# Reading a nanobody interface on an I78 family protein

A lone histidine marks this site, lying on a strand among arginines and valines, with a helix and a proline-rich loop nearby. The target is a peptidase inhibitor I78 family protein from Stenotrophomonas, possibly just one domain of it, and the binder is a 122-residue nanobody.

Target sequence: MTACATPPPGNGNTPPLAAPAEAGDYNCEKADLSEYKGQQSSPELLEQARRKANARHVRVVKPGMAVTMDYRIDRLTVMLDESGRIDSISCG

Starting nanobody: QVQLQESGGGLVQAGGSLRLSCAASGNTDSIKTTGWYRQAPGKEREFVASITYTDRTYYADSVKGRFTISRDNAKNTVYLQMNSLKPEDTAVYYCAVSSEYSTDGRVPYDYWGQGTQVTVSS

Every structure and binding outcome here comes from computation rather than experiment. Residues are numbered sequentially along each chain, without an antibody numbering scheme.

At the start, the binder's CDR3 runs along the target strand, with Ser99, Tyr101 and Thr103 making backbone hydrogen bonds to the target's Val60, Val58 and Arg56, respectively. Between them, binder Glu100 hydrogen-bonds to that histidine, His57. CDR1 touches the target's Val60 and Met65, while CDR2 rests on its Pro43. Each round is compared with the parent sequence, meaning the best design so far.

## Round 1: S30T

With S30T, computed binding goes up. In CDR1, the binder's Ser30 touches the target's Met65, whereas threonine reaches both Met65 and Lys62. The pose shifts, and binder Asp29 also settles against Lys62. Threonine keeps the hydroxyl and adds a methyl group, which plausibly fits the nonpolar parts of these long side chains. S30T enters the parent sequence.

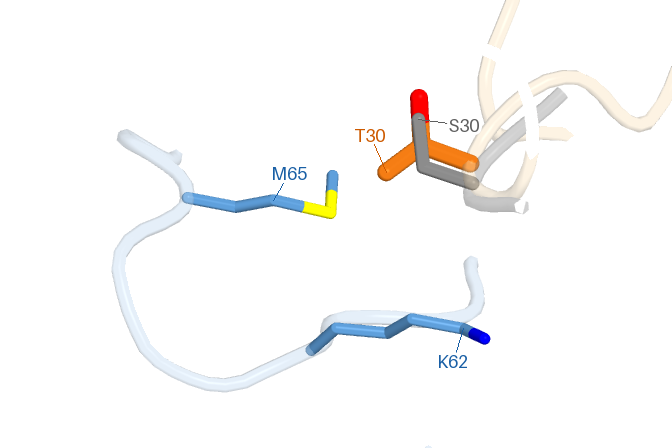
S30T beside the target's Lys62 and Met65, with the old side chain gray, the new one orange and target residues blue. Throughout, dashed lines are the polar contacts of just the one model drawn; the discussion ignores those that don't recur across predictions.

## Round 2: D29R

D29R brings a large predicted loss. The binder's Asp29 forms a salt bridge with the target's Lys62, but arginine manages only a backbone hydrogen bond to it. In the shifted pose, binder Lys32 also comes close to Lys62, and binder Thr103 loses its packing against target Arg56. Trading charge attraction for repulsion is the likely cost. Asp29 stays.

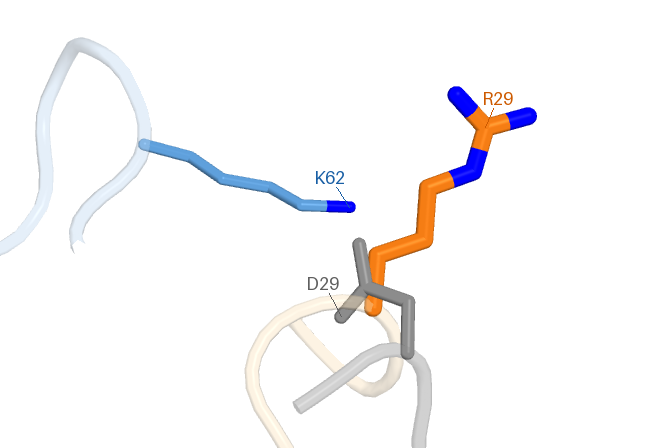
D29R and the target's Lys62.

## Round 3: T30R

The T30R variant underperforms badly in silico. Binder Thr30 fits against the target's Lys62 and Met65, but with arginine no reliable complex emerges, so there are no new contacts to inspect. A long, positive side chain probably suits this lysine-bordered spot less well than compact serine or threonine. The parent sequence keeps Thr30.

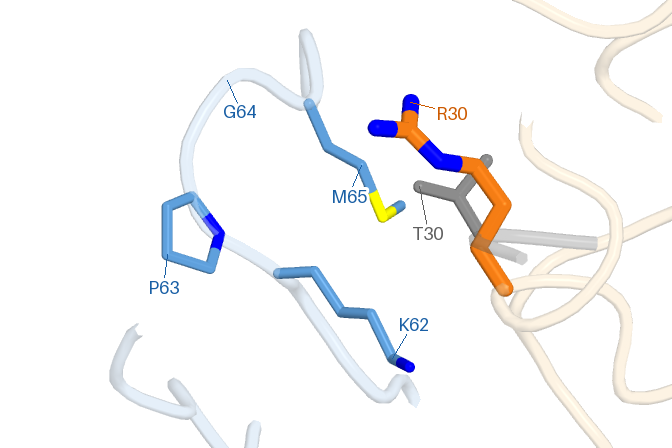
T30R with target residues Lys62, Pro63, Gly64 and Met65.

## Round 4: Y101F+V107A

Computed binding falls sharply with Y101F+V107A. In the parent's CDR3, Tyr101 lies against the target's Val58 and pairs with its backbone, while Val107 only grazes target His57. The variant has no dependable placement. One mutation removes a hydroxyl and the other trims a branched side chain, but this round cannot apportion the loss between them. Neither is kept.

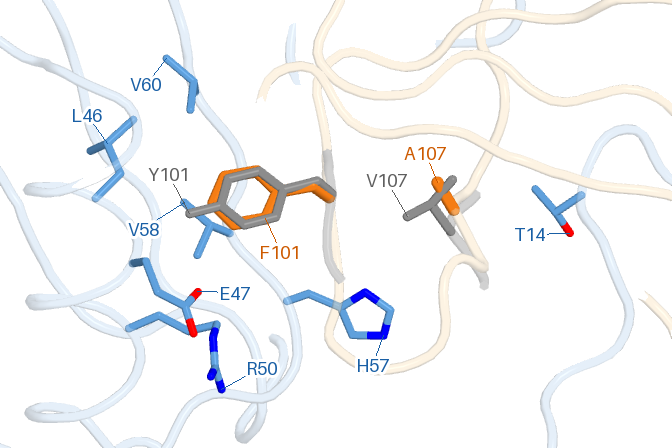
Y101F+V107A near target residues including Leu46, His57 and Val58.

## Round 5: S99N

S99N produces a large predicted gain. Binder Ser99 already pairs backbone to backbone with the target's Val60. Asparagine preserves that bond, adds a side-chain hydrogen bond to the Val60 backbone and leans on target Met65. Its neutral amide seems to have the right reach to serve the strand edge. As the pose adjusts, binder Glu100 gains packing against target His57, and binder Asp104 forms a salt bridge with target Arg56. S99N is carried forward.

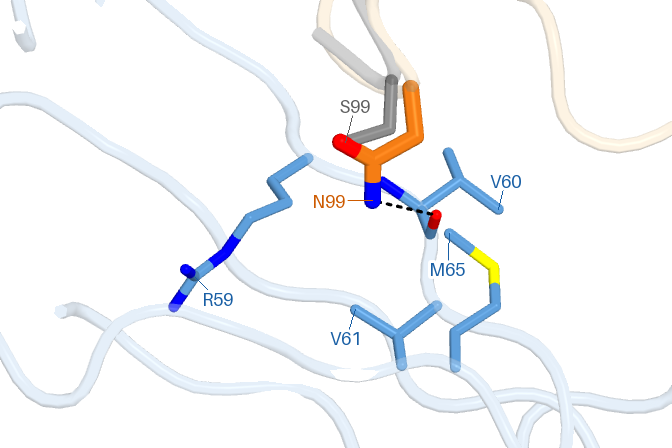
S99N alongside the target's Arg59, Val60, Val61 and Met65.

## Round 6: K32L

K32L leaves computed binding essentially level. In CDR1, Lys32 touches the target's Val60, and leucine extends that contact to Val58 and Arg59. The pose moves, adding contacts such as binder Tyr53 with target Leu46. However, binder Thr54 leaves target Pro43, and binder Glu100 loses its hydrogen bond and packing with His57. The gains and losses appear to cancel, so Lys32 remains.

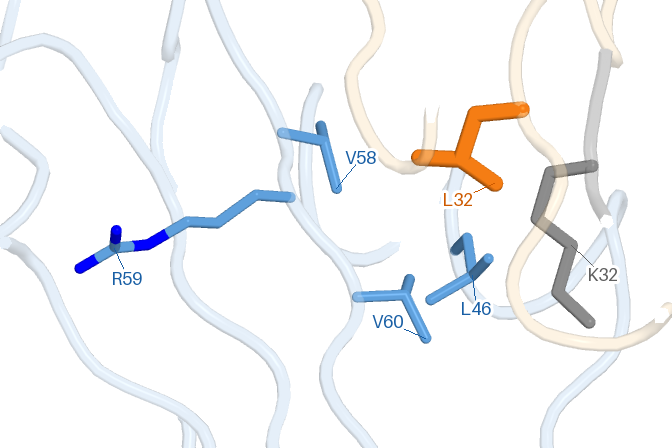
K32L with the target's Leu46, Val58, Arg59 and Val60.

## Round 7: N99S+P108E

The pair N99S+P108E underperforms in silico. Returning binder position 99 to serine preserves backbone pairing with the target's Val60 but gives up the side-chain hydrogen bond and the Met65 contact. Further along CDR3, Pro108 has no consistent partner, and glutamate there approaches the like-charged target Asp70. Round 5 suggests that the reversion is costly, though repulsion may contribute too. Both mutations are dropped.

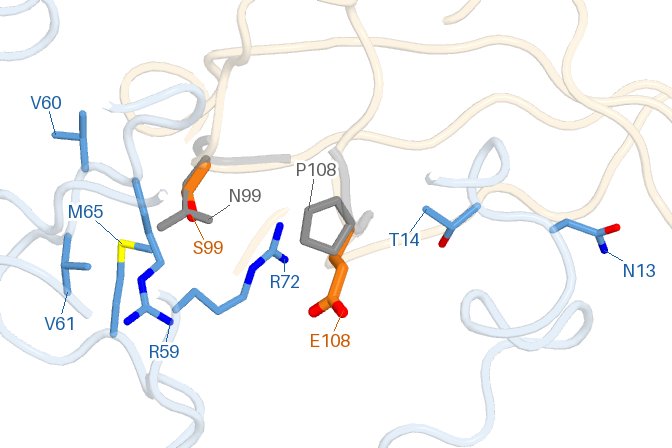
N99S+P108E with target residues including Asn13, Val60, Met65 and Arg72.

## Round 8: N99E

For N99E, computed binding drops steeply. The binder's Asn99 hydrogen-bonds to the target's Val60 backbone and touches Met65, whereas the glutamate variant cannot be placed reliably. Glutamate is longer, charged and unable to donate a side-chain hydrogen bond. This snug position probably prefers a small neutral donor, a description that fits both serine and asparagine. Asn99 is retained.

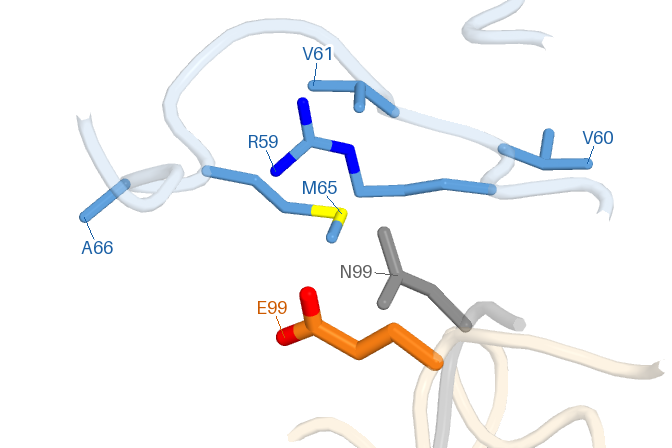
N99E near the target's Arg59, Val60, Val61, Met65 and Ala66.

## Round 9: Y101F

On its own, Y101F makes little predicted difference. Like the binder's tyrosine, phenylalanine contacts the target's Val58 and pairs with its backbone. It also reaches target Leu46, while binder Glu100 loses some packing against His57. The hydroxyl therefore looks dispensable in this parent. That casts suspicion on V107A in round 4, although the parent then had Ser99. Tyr101 stays.

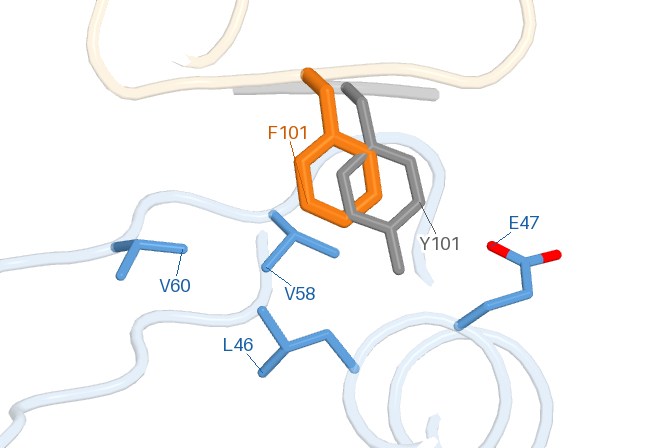
Y101F among the target's Leu46, Glu47, Val58 and Val60.

## Round 10: Y53T+Y101L

A large predicted loss follows Y53T+Y101L. In the parent, Tyr53 of CDR2 rests on the target's Pro43, and Tyr101 covers target Val58. Both rings give way to smaller side chains, and no trustworthy pose results. Reduced nonpolar coverage is a reasonable explanation, but either mutation could be responsible. The parent sequence is unchanged.

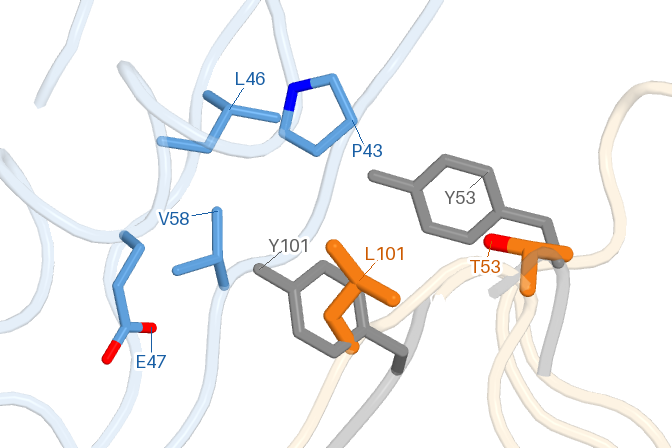
Y53T+Y101L with the target's Pro43, Leu46, Glu47 and Val58.

## Round 11: P108N

Computed binding goes down with P108N. Binder Pro108 makes no lasting target contact, and asparagine merely brushes the target's Asn13 and Arg72. Binder Arg106 even gains a backbone hydrogen bond to target His57, so the contacts do not explain the loss. Proline may help by restricting the shape of CDR3, which would also fit round 7. It is kept.

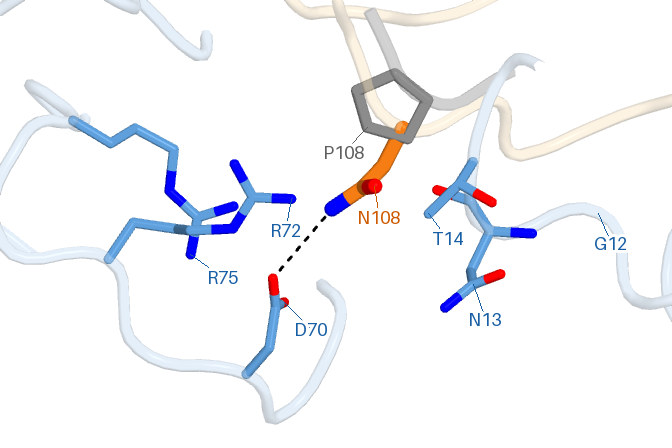
P108N near target residues including Asn13, Asp70 and Arg72.

## Round 12: Y101K

Y101K underperforms by a wide margin in silico. The parent's Tyr101 sits against the target's Val58, but the lysine variant finds no convincing pose. Lysine can make the same backbone bonds in principle, yet it replaces a flat ring with a flexible, charged chain. Since phenylalanine is tolerated in this parent, the ring seems to be what matters. The mutation is discarded.

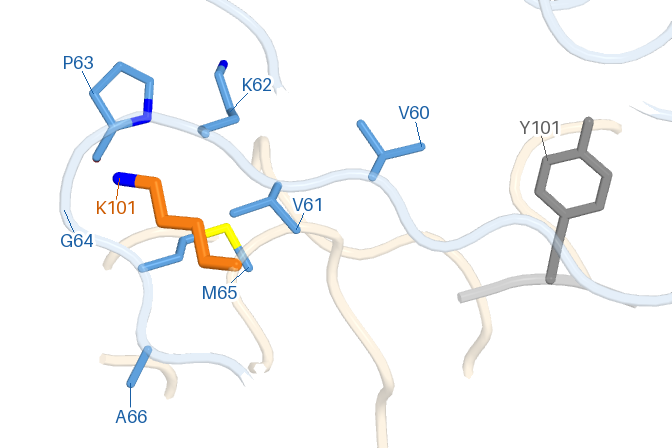
Y101K laid onto the parent's pose, with target residues Val60 through Ala66.

## Round 13: Y53I+R106T

Y53I+R106T yields a predicted gain. Binder Ile53 maintains the tyrosine's contact with the target's Pro43. In CDR3, Arg106 lies against target Leu17, whereas threonine only skims Leu17, Pro15, Pro16 and His57.

The pose shifts, bringing the binder's framework Phe47 onto target Pro15 and letting binder Tyr101 hydrogen-bond to the backbone of target Glu47. Binder Thr54 loses Pro43. Smaller side chains may allow better seating, but neither mutation can be credited alone. Both join the parent sequence.

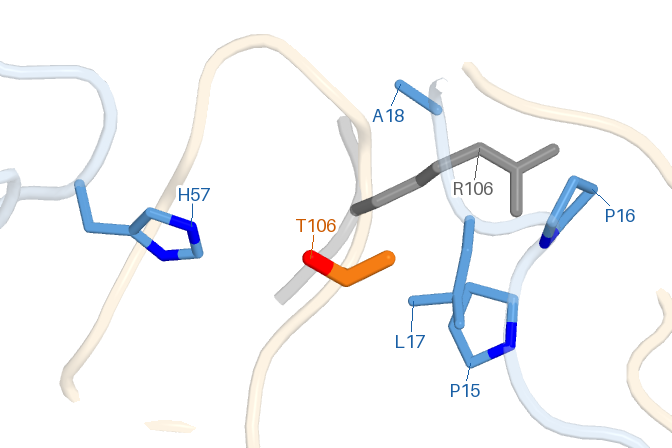
R106T beside the target's Pro15, Pro16, Leu17, Ala18 and His57.

## Round 14: E100H+Y101F

With E100H+Y101F, computed binding goes far down. Binder Glu100 hydrogen-bonds to the target's His57 and lies along Val58 and Arg59. Binder Tyr101 now touches target Leu46 and Val58 and hydrogen-bonds to both the backbone and side chain of Glu47. The variant gives no reliable pose.

Removing an acid from this arginine-rich patch is the leading suspect, given round 9. However, the tyrosine has since gained polar contacts, so its hydroxyl may matter here. Neither mutation is adopted.

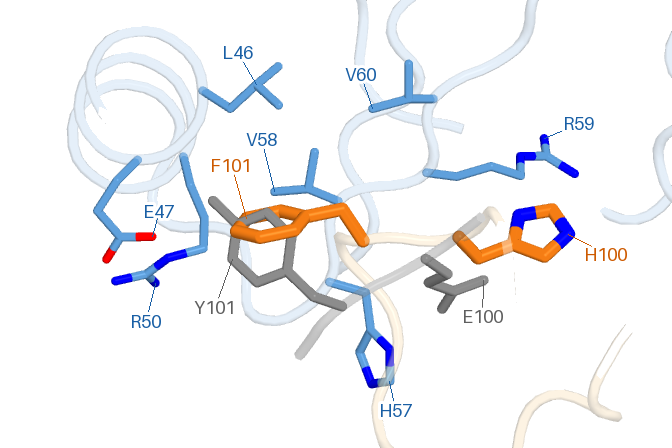
E100H+Y101F laid onto the parent's pose, near target residues including Glu47, His57, Val58 and Arg59.

## Round 15: G105S

The result for G105S is a predicted loss. Gly105, in CDR3, lightly touches the target's Pro15, and serine holds no consistent contact. Binder Ser102 gains hydrogen bonds to target His57 and the Arg56 backbone, but binder Phe47 lifts off Pro15. The loop may need glycine's backbone freedom, and the new bonds apparently do not compensate. Gly105 remains.

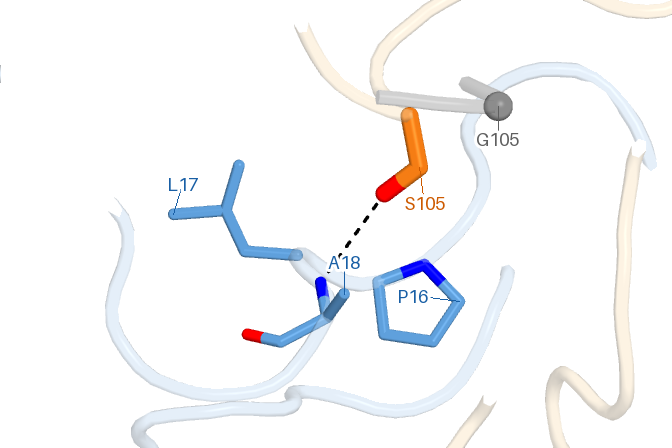
G105S near the target's Pro16, Leu17 and Ala18.

## Round 16: Y59S

Computed binding holds about steady with Y59S. The binder's Tyr59, in CDR2, just grazes the target's Pro16, and serine has no regular partner. Although the pose shifts, removing a ring this peripheral seems to cost little. With no clear gain, the parent sequence keeps Tyr59.

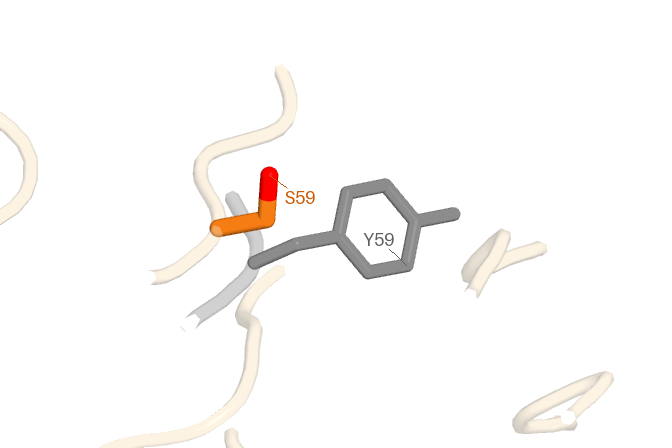
Y59S, with no target residue close enough to be drawn.

## Round 17: T103E+G105F

T103E+G105F causes a large predicted loss. Binder Thr103 rests against the target's Arg50 and pairs with the Arg56 backbone, while Gly105 skims target Pro15. The variant has no credible pose. An acid near arginines might look attractive, but both mutations add bulk to the loop. Round 15 makes replacing the glycine suspect, without clearing T103E. Both are left out.

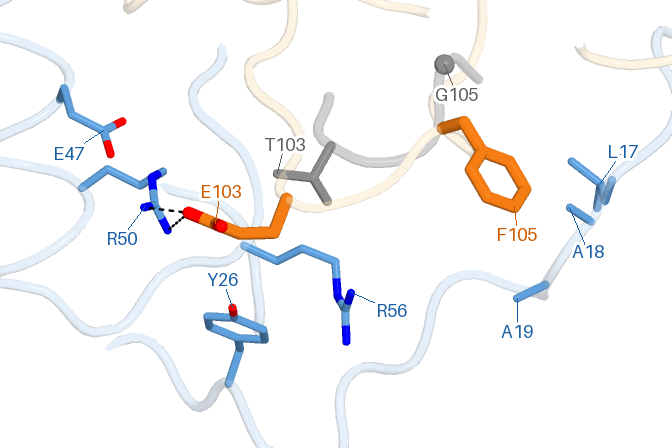
T103E+G105F with target residues including Leu17, Arg50 and Arg56.

## What the predictions favor

The best design overall comes from round 13 and carries S30T+Y53I+S99N+R106T. It far outperforms the starting nanobody in silico, and its interface is modelled with confidence.

Final nanobody: QVQLQESGGGLVQAGGSLRLSCAASGNTDTIKTTGWYRQAPGKEREFVASITITDRTYYADSVKGRFTISRDNAKNTVYLQMNSLKPEDTAVYYCAVSNEYSTDGTVPYDYWGQGTQVTVSS

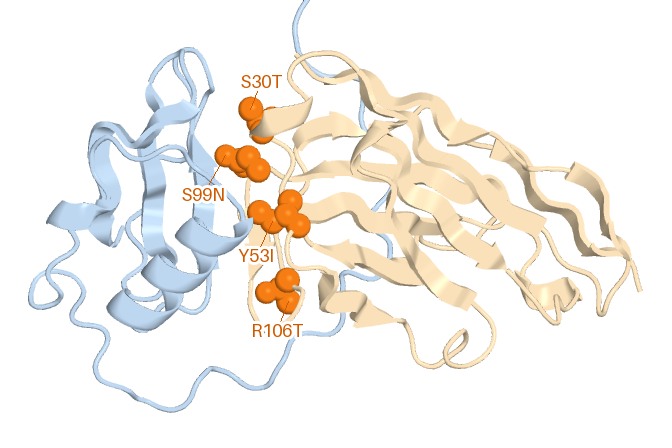
The whole final complex, with the target pale blue, the binder pale orange and side chains that differ from the start as orange spheres.

The predictions favor a CDR3 that pairs with the target backbone at Arg56, Val58 and Val60. Binder position 99 does best with asparagine, whose amide adds a bond to Val60. Position 101 appears to need an aromatic ring over target Val58 and Leu46. Glu100 against target His57 and Thr103 against target Arg50 are worth preserving, though neither is tested alone.

Around that core, the target's Lys62 and Met65 suit an acid at binder position 29 and a compact threonine at 30. Binder Ile53 covers target Pro43, in a pairing with Thr106 that is favored as a whole. The framework adds Phe47 against target Pro15 and Pro16, and Trp112 against target Pro7. Binder positions 32 and 59 tolerate the substitutions tried.

The changes to avoid in the binder are arginine at 29 or 30, glutamate at 99 and lysine at 101. Replacing Gly105 or Pro108 also lowers computed binding despite their scant contact with the target, probably because they shape the loop that carries the interface.